Reading a binding site through edits to a minibinder for a PaaI family thioesterase

Our target is a PaaI family thioesterase from a Myxococcales bacterium, and the chain shown may be only one domain of it. Enzymes of this family break thioester bonds. Everything that follows, structures and verdicts alike, comes from computation; nothing here has been measured at the bench.

The target sequence is: MASPTPPLERDAQQRVMAYATTLPFLVRCGYQLSECVPGEARGELVVTDALAGGTGQLNGTELYGLLDCTAWFAVALMLGPEEAAVTHDAHFSIAATAPVHSTVSFHARVEKRGRTLAFVSVEARTGERLVARATITKSIISLAQRLRHAPQA

The site lies mostly on target helices. One stretch runs from Asp11 through Gln14, Arg15, Val16, Met17, Ala18 and Tyr19 to Thr21 and Thr22, and continues past Leu23 to Pro24, Val27 and Arg28. Trp72, Pro81, Leu143 and Arg146 sit nearby. So the surface is mixed: greasy patches, a few hydroxyls, and charges of both signs.

The binder is a minibinder of 78 residues, which lays one helix and several strands against that surface. It is our first incumbent, the design each candidate has to beat.

The starting binder sequence is: GYLVEARNNGRPPQTFRFDDKEDLRALFRFLASMYADRDDVEMEIDDDGDRITARLTVADDDDDYRVTVDFTVIDDDD

The first candidate carries two edits, Phe16 to Tyr and Leu56 to Ala. In the incumbent, Phe16 on strand 2 lies against target Gln14, Met17, Ala18 and Thr21, while Leu56 on strand 4 covers Thr22. The predicted effect is strongly negative, and the incumbent stays. The model settles on no reliable placement for either new residue, so there are no contacts to interpret. Ala56 is smaller and Tyr16 adds a polar hydroxyl, and either might contribute; the pair cannot be separated.

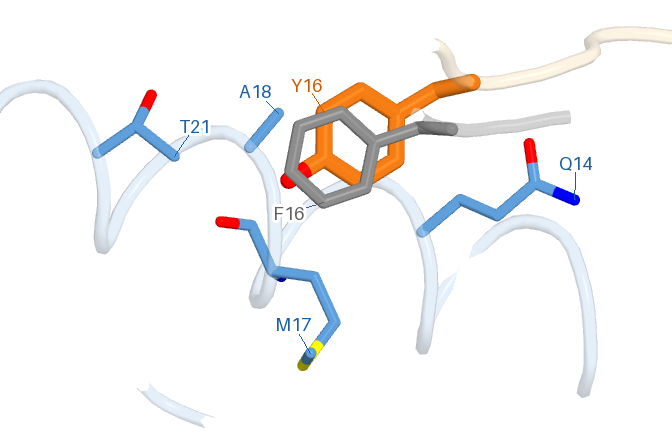
Close-up of Phe16 to Tyr, with the old side chain in gray, the new one in orange, and target residues Gln14, Met17, Ala18 and Thr21 in blue. The close-ups each come from a single predicted structure, whose polar contacts are dashed; the text follows the consensus of the predictions, so the two can differ.

The next candidate pairs Phe16 to Trp with Arg17 to Ser, both on strand 2. Arg17 offers the target a hydrogen bond from its backbone to Gln14. This one ranks worse by the model, and the incumbent holds. Yet Trp16 keeps all four of Phe16's neighbours, and Ser17 keeps the backbone hydrogen bond. What goes missing is contact with target Arg15, from binder Phe18 and Ala26. Perhaps the bulkier Trp shifts its surroundings, but with two edits that is only a guess.

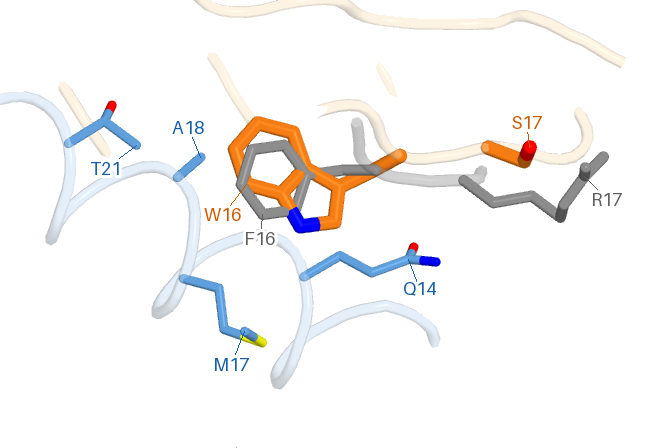
Close-up of Phe16 to Trp and Arg17 to Ser, with target residues Gln14, Met17, Ala18 and Thr21.

Now a gentle edit on strand 5: Val67 to Ile. Val67 rests against target Pro24 and Val27. The model sees essentially no difference, and the incumbent stays. Ile67 keeps both contacts and also reaches Thr22. One greasy, branched side chain has replaced another, which likely explains the small effect.

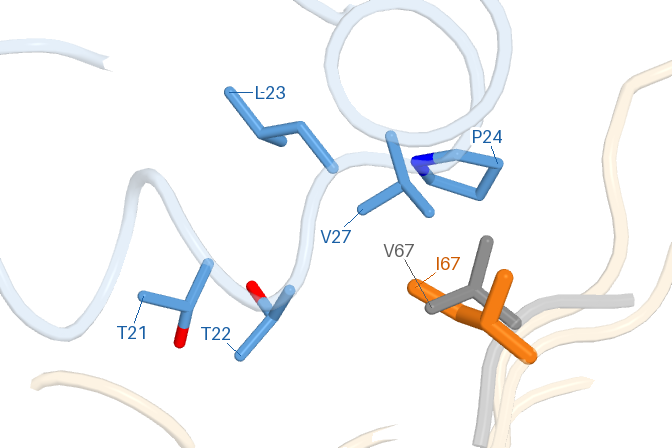
Close-up of Val67 to Ile, with target residues Thr21, Thr22, Leu23, Pro24 and Val27.

We move to a loop, and the edit Asp19 to Ser. Asp19 has no steady contact with the target, though Asp11 is in the neighbourhood. The predicted effect is positive, so this candidate becomes the incumbent. Ser19 now hydrogen-bonds to target Asp11. A plausible reason is charge: a neutral hydroxyl can partner an acid that another acid would tend to repel.

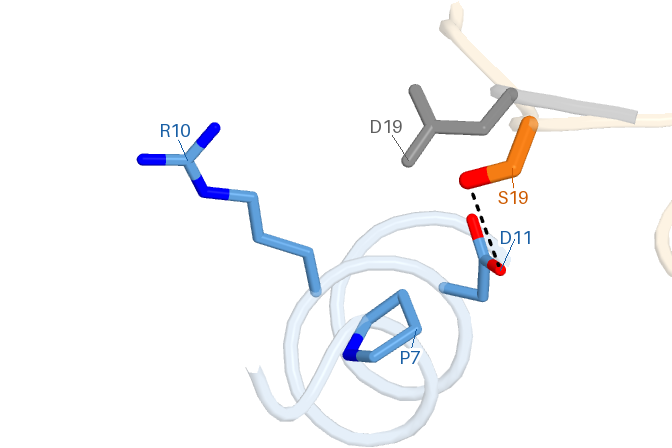
Close-up of Asp19 to Ser, with target residues Pro7, Arg10 and Asp11.

With Ser19 in place, the next edit is Tyr35 to Leu, on the helix. Tyr35 lies against target Tyr19 and Thr22 and also hydrogen-bonds to Thr22, including its backbone. By the model, this candidate is far less likely to bind, and it is dropped. Leu35 has no trustworthy placement. Leucine is greasy but cannot hydrogen-bond through its side chain, so the loss of that polar link probably matters.

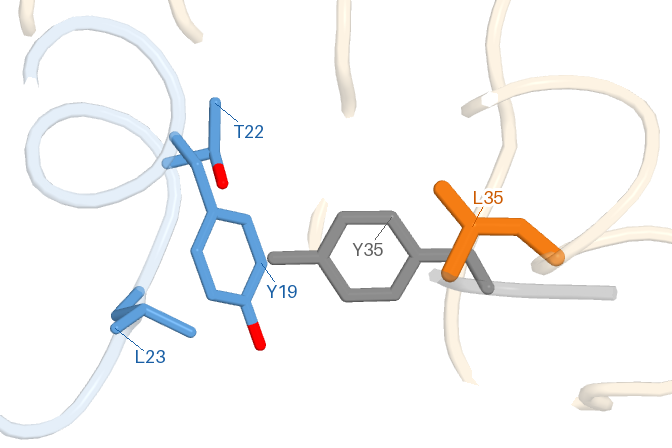
Close-up of Tyr35 to Leu, the variant laid onto the earlier design's pose, with target residues Tyr19, Thr22 and Leu23.

The following candidate combines Thr15 to Ser on strand 2 with Phe30 to Met on the helix. Thr15 only grazes target Gln14; Phe30 is more embedded, touching Arg15, Val16 and Tyr19. It ranks far worse, and the incumbent remains. Ser15 still grazes Gln14, while Met30 keeps Arg15 and Tyr19 but loses Val16. Losing an aromatic ring at position 30 may be the larger cost, though the pairing leaves that unproven.

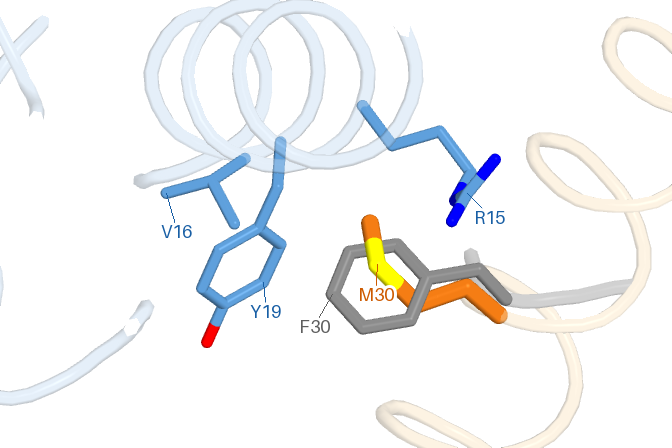
Close-up of Phe30 to Met, with target residues Arg15, Val16 and Tyr19.

Next come Phe18 to Met on strand 2 and Leu56 to Ile on strand 4. Phe18 spans target Asp11, Gln14 and Arg15, and Leu56 covers Thr22. Again the predicted effect is strongly negative, and the edits are not kept. Met18 holds all three neighbours, but Ile56 has no steady contact, and binder Tyr35 and Val67 each lose a contact with Thr22. The damage on paper gathers around Thr22, which hints at position 56 without isolating it.

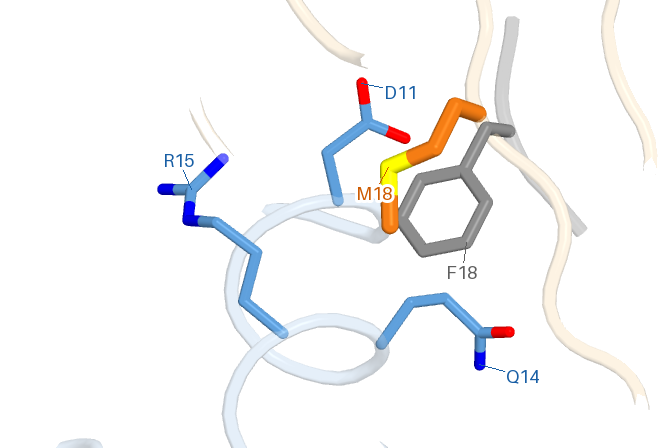
Close-up of Phe18 to Met, with target residues Asp11, Gln14 and Arg15.

Back to position 16, this time alone: Phe16 to Ser. Phe16 still sits over target Gln14, Met17, Ala18 and Thr21. The model puts this candidate far below the incumbent, which stays. No dependable placement emerges for Ser16. Serine is small and polar, so it likely cannot replace the greasy surface that phenylalanine offers.

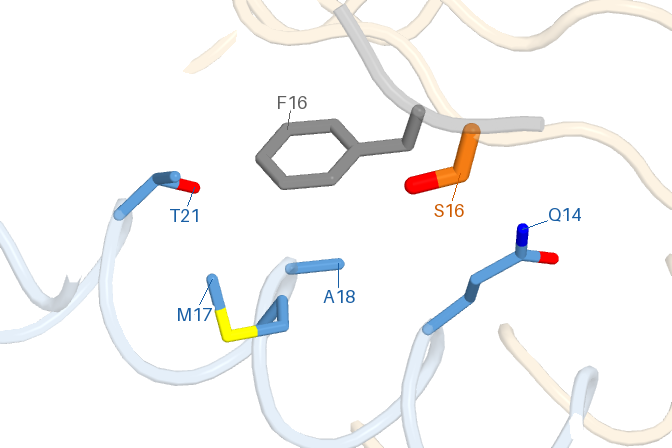
Close-up of Phe16 to Ser, with target residues Gln14, Met17, Ala18 and Thr21.

Two helix edits arrive together: Asp23 to Glu and Ser33 to Arg. Asp23 lies against target Asp11, an uncomfortable pairing of like charges, and Ser33 touches nothing steadily. The candidate ranks better, and both edits are carried forward. Glu23 remains beside Asp11 but gains a salt bridge with target Arg15; Arg33 just brushes Pro81, Leu143 and Arg146. The new salt bridge is the clearer candidate for the gain, since Arg33 makes only light contact, but neither edit is tested alone.

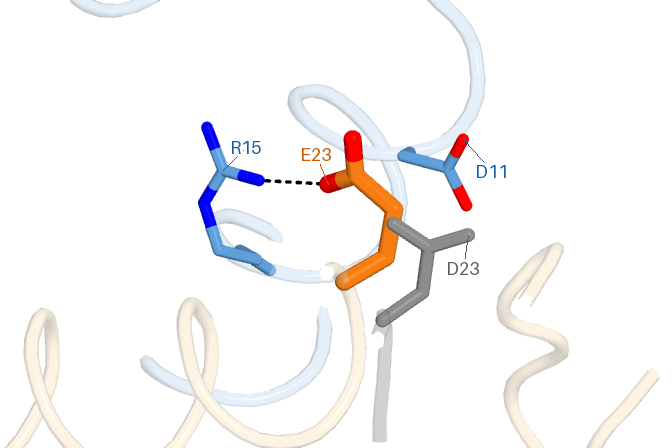
Close-up of Asp23 to Glu, with target residues Asp11 and Arg15.

On strand 5 we then try Tyr65 to Phe. Tyr65 lies across target Pro24, Val27 and Arg28. The verdict is neutral, and the incumbent keeps its place. Phe65 touches the same three residues. The edit removes only a hydroxyl, so the ring appears to do most of the work here.

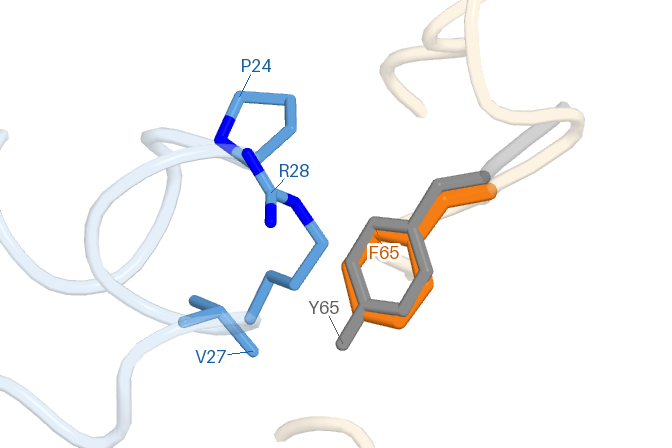
Close-up of Tyr65 to Phe, with target residues Pro24, Val27 and Arg28.

Position 16 returns with a charge: Phe16 to Arg. The residue being replaced has the same four target neighbours as before. The predicted effect is negative, and by a wide margin, so the edit is left behind. Arg16 still reaches Gln14, Met17 and Ala18 but loses Thr21, and neighbouring Arg17 loses its backbone hydrogen bond to Gln14. A charged side chain is probably a poor match for a patch that includes Met17 and Ala18.

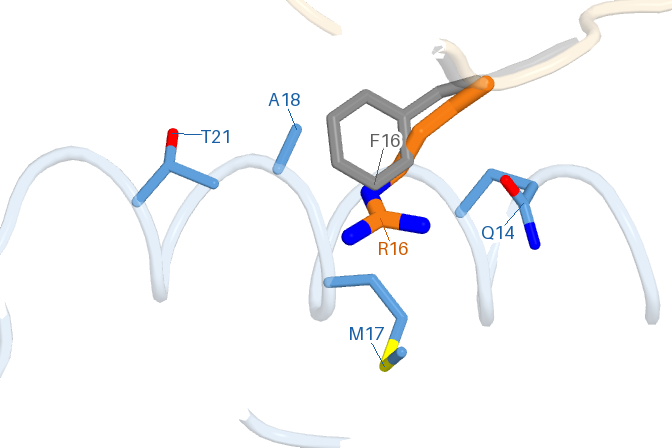
Close-up of Phe16 to Arg, with target residues Gln14, Met17, Ala18 and Thr21.

One residue along, the edit is Arg17 to Trp. Arg17's listed contact is the backbone hydrogen bond to target Gln14. The model ranks the two designs about level, and the incumbent stays. Trp17 keeps that bond and adds contact with target Arg10, while binder Arg11 now touches target Val27. The backbone makes the hydrogen bond, which may be why so different a side chain changes so little.

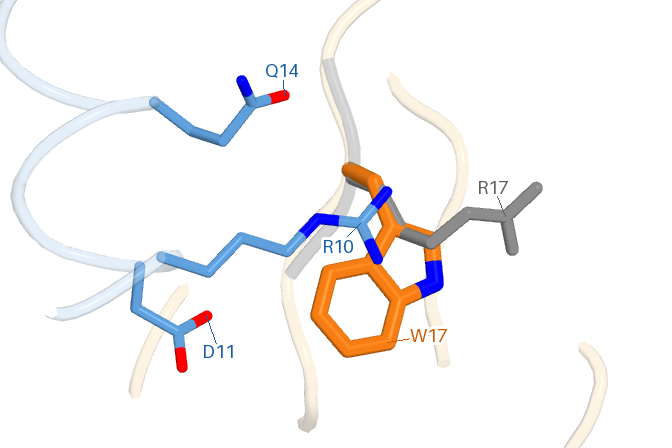
Close-up of Arg17 to Trp, with target residues Arg10, Asp11 and Gln14.

On the helix again, Leu27 to Tyr. Leu27 rests against target Arg15. This candidate is much less likely to bind, by the model, and is set aside. Tyr27 has no reliable placement, so the contacts do not explain the drop. Tyrosine is larger and more polar than leucine, and a snug position could suffer from either.

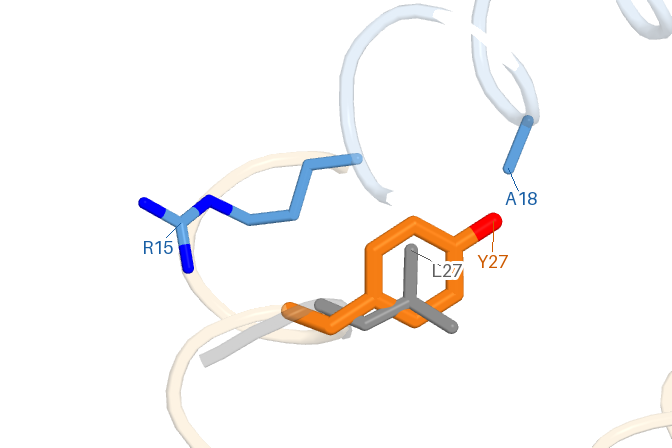
Close-up of Leu27 to Tyr, with target residues Arg15 and Ala18.

Then Tyr35 to Arg, at the helix position that touches target Tyr19 and Thr22 and hydrogen-bonds to Thr22. It ranks far worse, leaving the incumbent untouched. Arg35 merely skims Tyr19, Thr22, Leu23 and Pro24, and binder Asp60 and Val67 lose contacts with Pro24 and Thr22 respectively. Arginine can hydrogen-bond but has no aromatic ring, so polarity alone seems not to be enough.

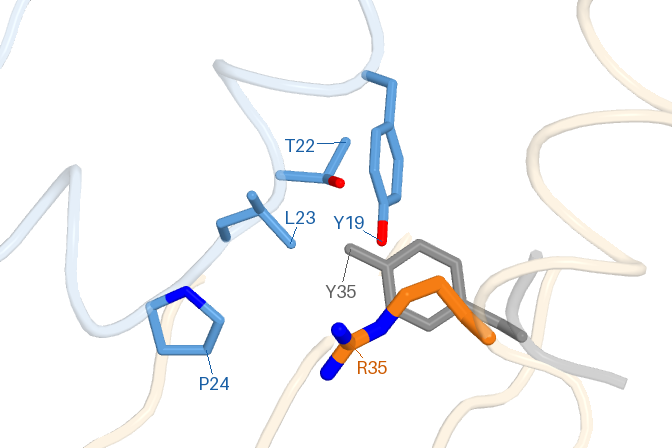
Close-up of Tyr35 to Arg, with target residues Tyr19, Thr22, Leu23 and Pro24.

On strand 1, the edit is Asn8 to Thr. Asn8's side chain hydrogen-bonds to the backbone of target Thr21. The predicted effect is positive, and Thr8 joins the incumbent. It keeps the hydrogen bond and now also rests against target Val27, even though binder Asp60 and Phe71 each lose a contact elsewhere. Threonine carries both a hydroxyl and a methyl group, which suits a spot with a polar and a greasy neighbour.

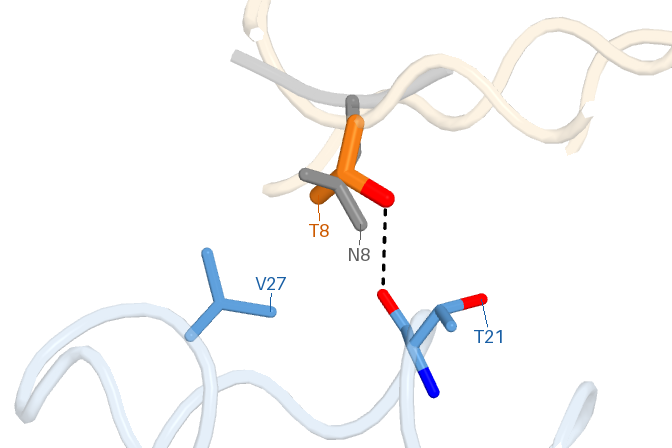
Close-up of Asn8 to Thr, with target residues Thr21 and Val27.

The next candidate sets Thr8 back to Asn and changes Met34 to Ile on the helix. Thr8 has the contacts just described; Met34 touches target Tyr19 and Trp72. The model ranks it worse, and the incumbent survives. Asn8 now only grazes Thr21 and Val27, and Ile34 keeps Tyr19 but loses Trp72. A new salt bridge from binder Arg33 to target Glu82 does not make up the difference. Ile34's shorter reach may contribute, but the blame is shared.

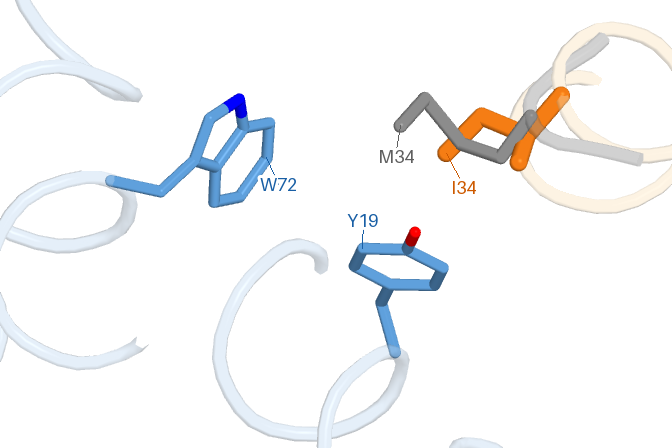
Close-up of Met34 to Ile, with target residues Tyr19 and Trp72.

Now Arg17 to Ser and Phe18 to Ser, side by side on strand 2. Arg17 gives its backbone hydrogen bond to target Gln14, and Phe18 lies against Gln14 and Arg15. The predicted effect is strongly negative, and the incumbent stands. Ser17 keeps the backbone bond, but Ser18 does no more than graze Asp11, and binder Ala26 loses Arg15. The lost bulk at position 18 is the likelier cause, though the edits were made together.

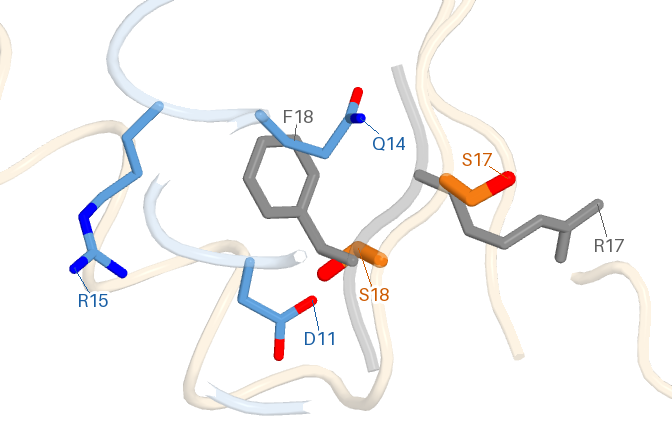
Close-up of Arg17 to Ser and Phe18 to Ser, with target residues Asp11, Gln14 and Arg15.

That leaves the incumbent with Thr8, Ser19, Glu23 and Arg33 as the overall best. The model ranks it far better than the starting design and is confident in its interface, but whether it binds in reality remains unknown.

The final binder sequence is: GYLVEARTNGRPPQTFRFSDKEELRALFRFLARMYADRDDVEMEIDDDGDRITARLTVADDDDDYRVTVDFTVIDDDD

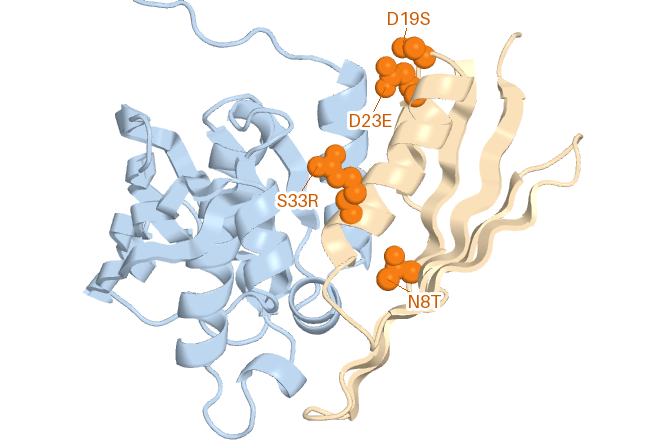
The whole final complex, with the target in pale blue, the binder in pale orange, and the side chains that differ from the start as orange spheres.

So what does this target want from a binder? The predictions favor phenylalanine at position 16, over target Met17, Ala18 and Thr21: serine and arginine each fail there alone, while tyrosine and tryptophan fare poorly only in company with other edits. They favor tyrosine at 35, where both a ring and a hydrogen bond to Thr22 seem useful, since neither leucine nor arginine substitutes. Leucine suits 27, and tyrosine does not.

The evidence is softer for phenylalanine at 18 and 30, leucine at 56 and methionine at 34, because their replacements were always tested in pairs. Keeping those greasy side chains is the cautious choice.

Other positions are forgiving. At 65 either tyrosine or phenylalanine serves, at 67 either valine or isoleucine, and at 17 even tryptophan is tolerated in place of arginine.

Around the edge, small polar matches help. Threonine at 8 serves Thr21 and Val27 together, and serine at 19 meets Asp11 without adding negative charge. Glutamate at 23 can pair with Arg15, though its benefit was seen only alongside Arg33. What the predictions advise against is putting a small polar or charged side chain into the greasy centre at 16, or giving up the tyrosine at 35.